The target is a DUF2147 domain-containing protein from Alphaproteobacteria.

Target sequence: MKRITALALSLAFAPLSAIAQDATGLWQSAPSEETGAYITVQIGACQGAPEERCGVIRGVFNADGTPGAQDIVGEPIIWGMEPDGAGAWSGGTIWAPDQDKTYNSKMELSGADLEVSGCVLFICRAQTWTRVN

Starting nanobody, numbered sequentially along the chain: QVQLQESGGGLVQAGGSLRLSCAASGNISRFSVMGWYRQAPGKEREFVASILNSGGTKYADSVKGRFTISRDNAKNTVYLQMNSLKPEDTAVYYCAVKNSAFDLFPEPDRYWGQGTQVTVSS

In silico complex, binder last:
């Protein structure tokens, strides 16, 4: 009498590494359909609020990629973005420098892109920003 | 709060040139875009060219190399130099101004001129 003990092969599932997708980095706004102009924004942790995301204008460009008006370079554009689930931030504010107006804002990673929304009351409009690096 | 007045249209033979002008008055932002659109009979209005306050330009493919947009910020006046004109350039040309260069959120309305007729004969 020999009992062959079947050894159950435990498949060790490596945990799916939830690579924490973070909006930190340099982003390019969608070029205007009318002008082709765009900005680049450096997003990172807010000073004094490391869970929040803030953004600073790093460049302003004409359609052909030459520098545009430089007087807004270095100005804050996004602030108060609080984590709202994986790869999402809400409760923030975005400044539209060409209109000199602020809007309620949220943003969400979508693959390699960042969907950035500006809202008036309950009506939101999104743009797709692309990572530069 | 922006008023626009175009001038410089007319009749010209194919291969000729015209220069359009548009004077803007009212509140013109330093981030304004000034531009030209055109509308041929039975067609939708189409983009021709735009120029930022900073001097950056954009052209429709159909006019690149033939048309040149320029802007005098001190006079709030935009110009369209149209060279090598073709019969298909025949249209009403509209000046437009928008106080937003980047089209972030929300998109503001454009101000429009009354239009100036350009007719290119063969």
């Amino acid at each position: 009498m020999k009992r062959i003990t079947a050894l159950a092969l435990s498949l060790a599932f490596a945990p799916l590494s939830a690579i924490a997708q973070d909006a930190t980095g340099l982003w390019q706004s969608a070029p205007s359909e009318e002008t082709g102009a765009y900005i680049t924004v450096q997003i990172g942790a807010c000073q004094g609020a490391p869970e929040e995301r803030c953004g600073v204008i790093r460049g302003v460009f004409n359609a052909d990629g030459t520098p545009g008006a430089q007087d807004i370079v270095g100005e804050p554009i996004i602030w108060g973005m609080e984590p709202d689930g994986a790869g999402a931030w809400s409760g923030g504010t975005i400044w539209a420098p060409d209109q000199d107006k602020t809007y309620n804002s949220k943003m969400e990673l979508s693959g390699a892109d960042l969907e950035v929304s500006g809202c008036v009351l309950f009506i939101c409009r999104a743009q797709t920003w692309t990572r530069v690096n | 709060q922006v008023q626009l007045q175009e001038s410089g249209g007319g009749l010209v033979q194919a291969g000729g040139s015209l220069r359009l002008s548009c004077a803007a008055s009212g509140n013109i932002s330093r981030f304004s875009v000034m531009g030209w659109y055109r509308q041929a009979p039975g067609k939708e209005r189409e983009f021709v060219a735009s120029i930022l306050n900073s001097g950056g330009t954009k052209y429709a493919d159909s006019v690149k190399g033939r048309f040149t947009i320029s802007r005098d910020n001190a006079k709030n006046t935009v110009y369209l130099q149209m060279n090598s004109l073709k019969p298909e350039d025949t249209a009403v040309y509209y000046c437009a101004v928008k106080n937003s260069a980047f089209d972030l959120f929300p998109e503001p309305d454009r101000y429009w001129g009354q239009g100036t007729q350009v007719t290119v004969s063969s």

All structures and binding changes here are computed predictions, not experimental observations.

The first mutant puts asparagine in place of both Ser50 (CDR2) and Phe102 (CDR3), and alanine in place of Arg110 (CDR3). The predicted effect is strongly negative. Phe102 normally rests against the target's Ala37, Tyr38, Ile39 and Val60, while Ser50 and Arg110 engage target Glu34. The mutant has no reliable bound arrangement, plausibly because it gives up hydrophobic packing and a salt bridge together.

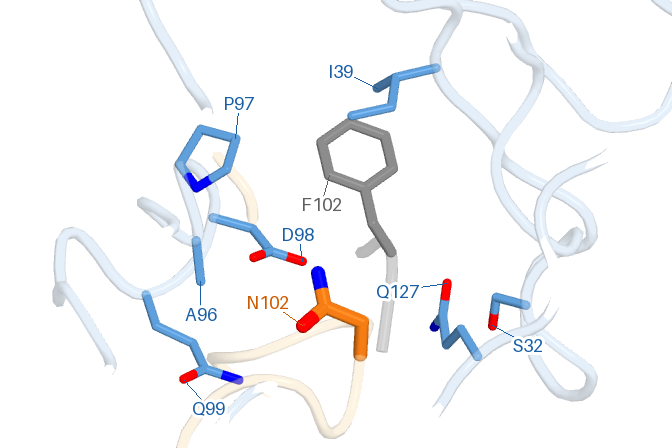
Asparagine in place of Phe102, overlaid on the earlier pose near target Ile39, Pro97 and Asp98, with the old side chain gray, the new one orange and target residues blue. In every panel, a dashed line is a polar contact in that particular model; the text follows the consensus of the predictions, so the two can differ.

Asparagine in place of Leu52, serine in place of Thr57 and methionine in place of Pro108 are together expected to reduce affinity sharply. In the starting design, CDR2's Leu52 leans on target Thr35, while the other two only graze the surface. Making that leucine polar is a reasonable suspect, but the complex is too uncertain to tell.

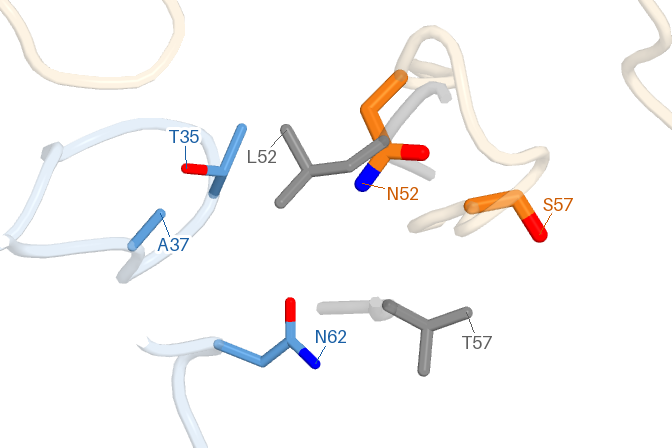
Asparagine in place of Leu52 and serine in place of Thr57, with target Thr35, Ala37 and Asn62.

With isoleucine in place of Leu52 and phenylalanine in place of Ala101, the nanobody is far inferior by the score. The backbone of Ala101, in CDR3, hydrogen-bonds to target Thr35 and Asp98. A bulky ring there, or altered branching at position 52, might disturb the fit around Thr35, though no dependable pose emerges to show it.

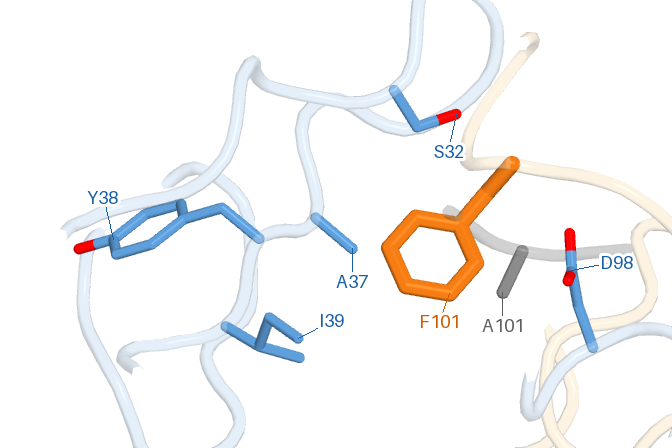
Phenylalanine in place of Ala101, near target Ala37, Tyr38 and Asp98.

Tryptophan in place of Phe31, alone in CDR1, is predicted to be helpful. The larger ring keeps contact with target Ile72 and Asp98 and reaches Ala69, although both it and the binder's Phe102 lose touch with target Pro97. The broader indole probably covers this partly nonpolar patch better. This mutant becomes the incumbent, the design on which further substitutions are made.

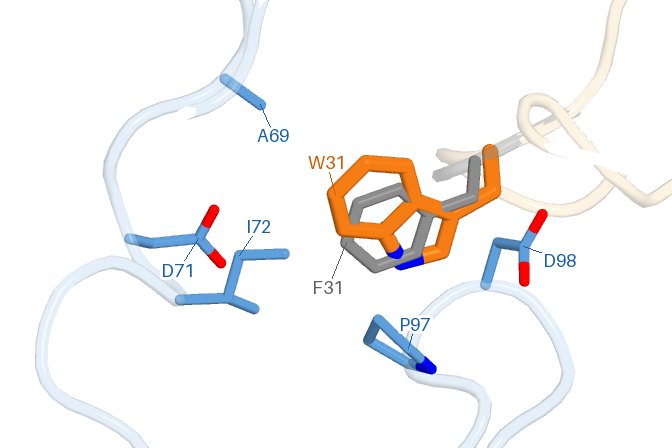
Tryptophan in place of Phe31, beside target Ala69, Ile72 and Asp98.

Next come serine in place of Trp31 and leucine in place of Phe105, a pairing predicted to be very harmful. In the incumbent, CDR3's Phe105 lies across target strand residues Ile94, Tyr103 and Val116 through Gly118. The mutant cannot be placed with confidence, perhaps because removing both aromatic rings weakens separate anchors at once.

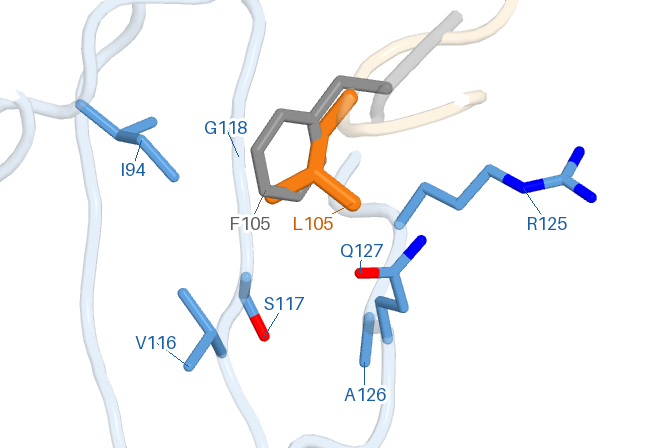
Leucine in place of Phe105, facing target Ile94, Val116 and Gly118.

Threonine in place of Lys58, in CDR2, is expected to reduce affinity. Lysine lies along target Thr35 and hydrogen-bonds to the backbone of Glu33. Threonine bonds to the Thr35 backbone instead and loses the packing, suggesting that the long side chain's reach is useful.

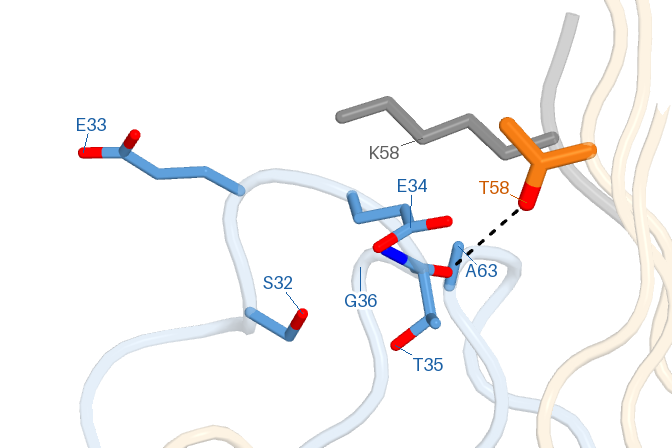
Threonine in place of Lys58, by target Glu33, Glu34 and Thr35.

For leucine in place of Phe102 with glutamate in place of Asp103, the predicted effect is severely negative. The incumbent's Asp103 sits against target Ser32 and hydrogen-bonds to it. Lengthening that acid while removing the neighboring ring may spoil the fit of CDR3, but without a trustworthy pose the cause stays open.

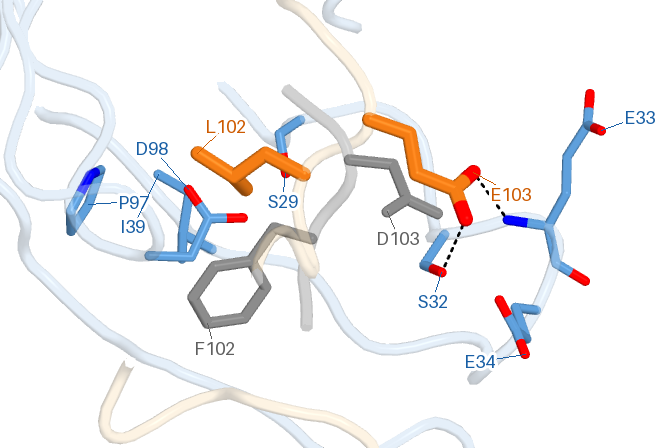
Leucine in place of Phe102 and glutamate in place of Asp103, with target Ser32, Ile39 and Asp98.

A mutant carrying arginine in place of Ser50, glycine in place of Ser54 and valine in place of Phe102 is much inferior by the score. Valine reaches only target Tyr38 and Ile39, and the backbone bond to Asp98 disappears. The nanobody shifts, separating its Trp31, Val33 and Tyr37 from target Asp98, Thr35 and Glu34, respectively. Valine seems too small for the site, although the CDR2 substitutions may contribute.

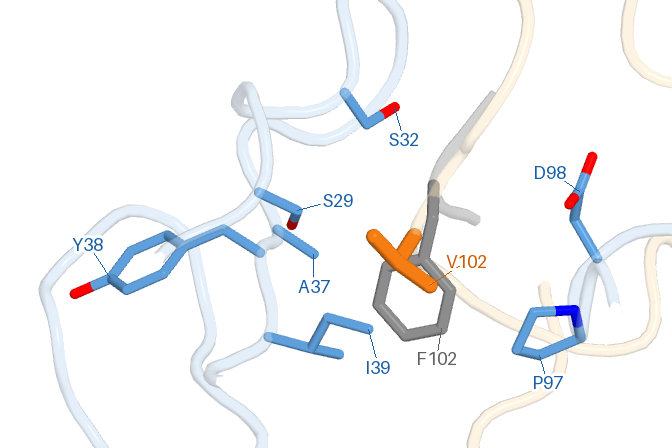
Valine in place of Phe102, near target Tyr38, Ile39 and Asp98.

Arginine in place of Thr57 and glycine in place of Pro108 are expected to enhance affinity. Their own contacts do not explain why: Arg57 only skims target Ala63, as threonine does, and Gly108 has no lasting partner. Elsewhere, the binder's Glu107 gains a salt bridge to target Lys101 and packing against target Tyr103, and Phe102 regains target Pro97, while the binder's Lys98 loses its bridge to target Glu34. Glycine may let CDR3 settle differently. Both substitutions are carried forward.

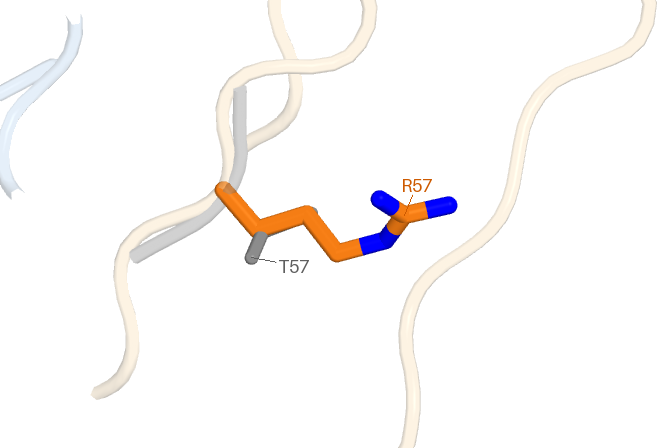
Arginine in place of Thr57, with no target residue near enough to draw.

Phenylalanine in place of Val33 (CDR1) plus isoleucine in place of Leu104 (CDR3) is predicted to be harmful. Both touch more of the target, with Phe33 adding Glu34 and Ile104 adding Ile39. However, framework Tyr37 loses its hydrogen bond to target Glu34, and the binder's Asp103 approaches the similarly charged target Asp98. These costs may outweigh the extra packing.

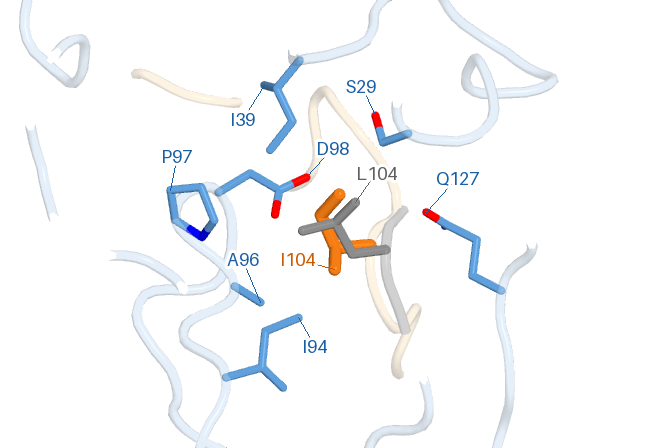
Isoleucine in place of Leu104, near target Ile39, Ala96 and Gln127.

With tyrosine in place of Arg30, histidine in place of Ala101 and leucine in place of Phe102, the predicted effect is negative. In CDR1, Tyr30 trades a salt bridge with target Asp71 for packing against it and Ala69. His101 preserves the backbone bonds, but Leu102 falls short of target Ala37, Tyr38 and Val60. Either the lost charge pair or the thinner packing could be responsible.

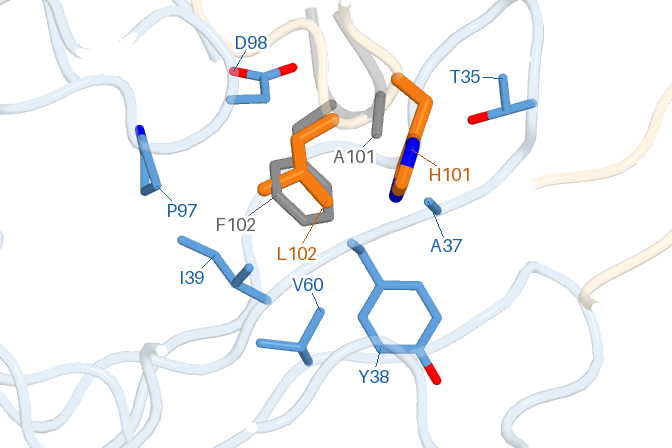
Leucine in place of Phe102 and histidine in place of Ala101, with target Thr35, Ile39 and Asp98.

Combining leucine in place of Trp31, proline in place of Phe102 and histidine in place of Arg110 is expected to reduce affinity greatly. No convincing complex is predicted. Proline lacks both the ring and the backbone NH of phenylalanine, leucine offers less surface than tryptophan, and mostly neutral histidine is probably a poor partner for target Glu34.

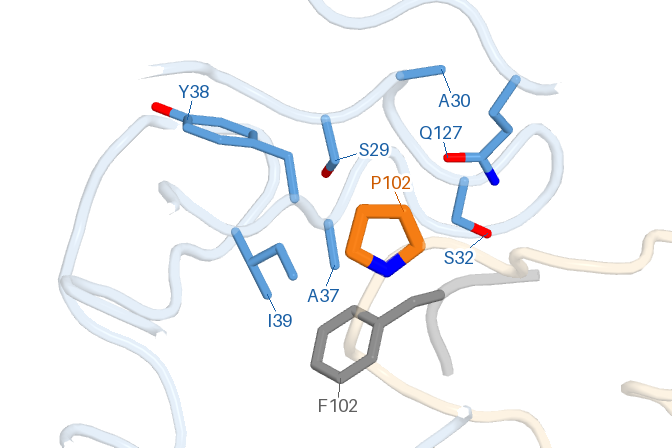
Proline in place of Phe102, near target Ala37, Tyr38 and Ile39.

Isoleucine in place of Leu52, aspartate in place of Lys58 and tyrosine in place of Phe102 leave the design far inferior by the score. Its position on the target is unresolved. Aspartate would bring negative charge toward target Glu33 and Glu34, and tyrosine would push a hydroxyl into a largely nonpolar site, but neither effect is isolated.

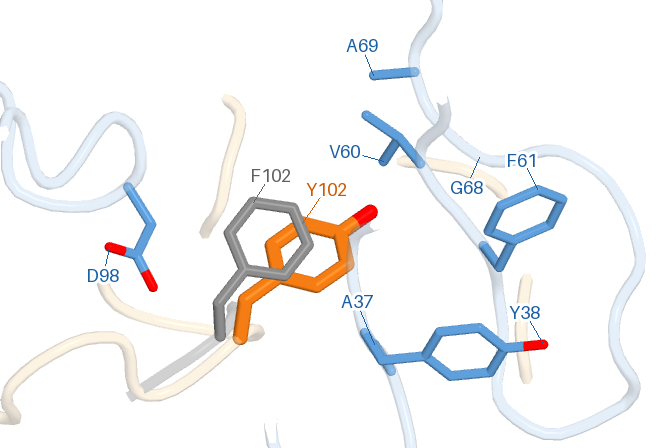
Tyrosine in place of Phe102, among target Ala37, Tyr38 and Val60.

For alanine in place of the binder's Ser32, tyrosine in place of Gly56 and glycine in place of Pro106, the predicted effect is positive. Where Gly56 merely brushes target Asn62, the new CDR2 ring covers Asn62, Ala63 and Asp64. The Gly106 backbone bonds to target Gln99, while position 32 still has no consistent contact. The binder's Ser29 and Ser54 gain hydrogen bonds to target Asp98 and Asn62, although some bonds to target Glu33 and Glu34 go. The added packing is an appealing explanation, but the credit belongs to the set, and all three join the incumbent.

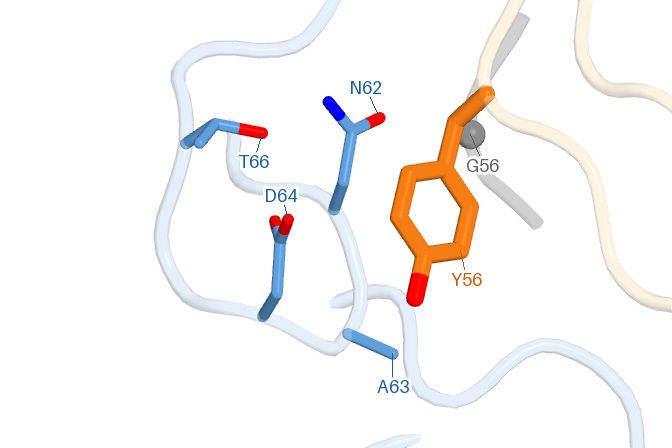
Tyrosine in place of Gly56, alongside target Asn62, Ala63 and Asp64.

Tyrosine in place of Arg30, now with arginine in place of Leu104, is predicted to be highly harmful. The salt bridge to target Asp71 again disappears. Arg104 also loses leucine's packing against target Ala96 and the backbone bond to Gln127, suggesting that a long, charged side chain does not suit this nonpolar spot.

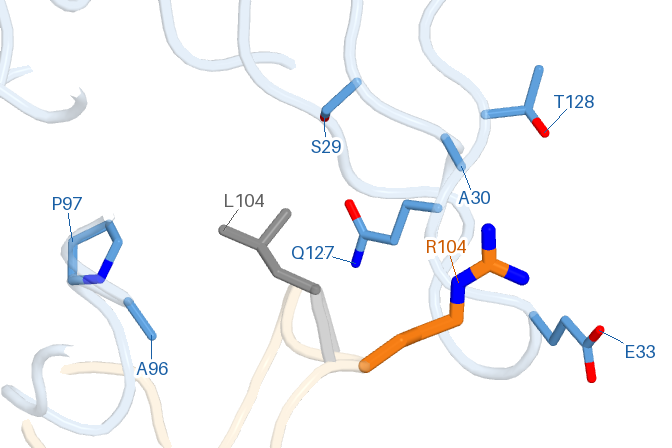
Arginine in place of Leu104, with target Ala30, Ala96 and Gln127.

Proline in place of the binder's Ser29, with leucine in place of both Ala101 and Phe102, is inferior by the score. Proline cannot supply serine's hydrogen bond to the backbone of target Asp98. Leu101 adds packing against target Thr35 and Ala37, while Leu102 keeps most of the ring's contacts but misses Val60. The gain apparently fails to cover the losses.

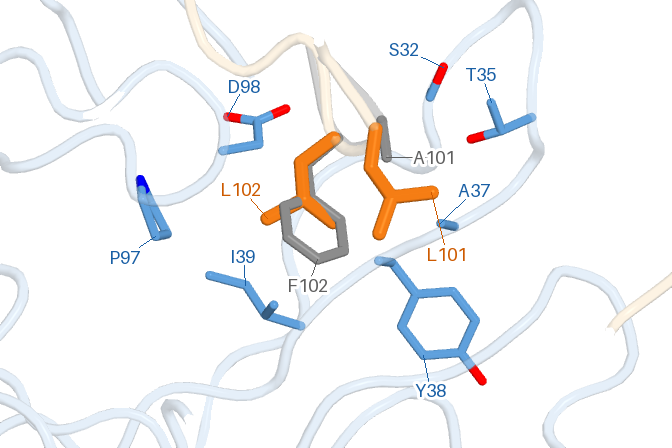
Leucine in place of both Ala101 and Phe102, near target Thr35, Ala37 and Asp98.

The best design overall carries Trp31, Ala32, Tyr56, Arg57, Gly106 and Gly108. It is far superior to the starting nanobody by the score, and its interface is predicted with confidence.

Final sequence: QVQLQESGGGLVQAGGSLRLSCAASGNISRWAVMGWYRQAPGKEREFVASILNSGYRKYADSVKGRFTISRDNAKNTVYLQMNSLKPEDTAVYYCAVKNSAFDLFGEGDRYWGQGTQVTVSS

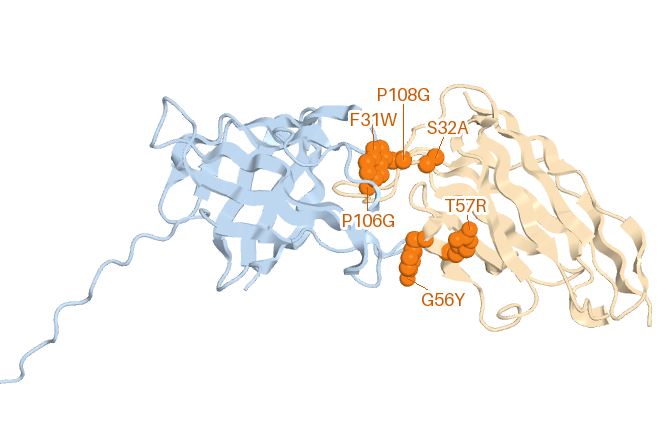
The whole final complex, with the target pale blue, the binder pale orange and side chains that differ from the start as orange spheres.

Against this target, the predictions favor a hydrophobic CDR3: Phe102 on the target patch formed by Ala37, Tyr38, Ile39 and Val60, Leu104 against target Ala96, and Phe105 across the strands around target Ile94 and Val116. Backbone hydrogen bonds to target Thr35, Asp98, Gln99 and Gln127 secure that loop. Outside it, tryptophan at binder position 31 and a long lysine at 58 each have support from a single substitution. Tyrosine at 56 and glycines at 106 and 108 are favored only as parts of combinations.

The predictions also favor keeping Arg30 and Arg110 opposite the target's acidic Asp71 and Glu34. They argue against shrinking the aromatic anchors, putting an acid at binder position 58 or placing arginine at 104, though those warnings come from combined substitutions. The same caveat applies to the most consistent pattern: every mutant that replaces Phe102 is predicted to bind less well.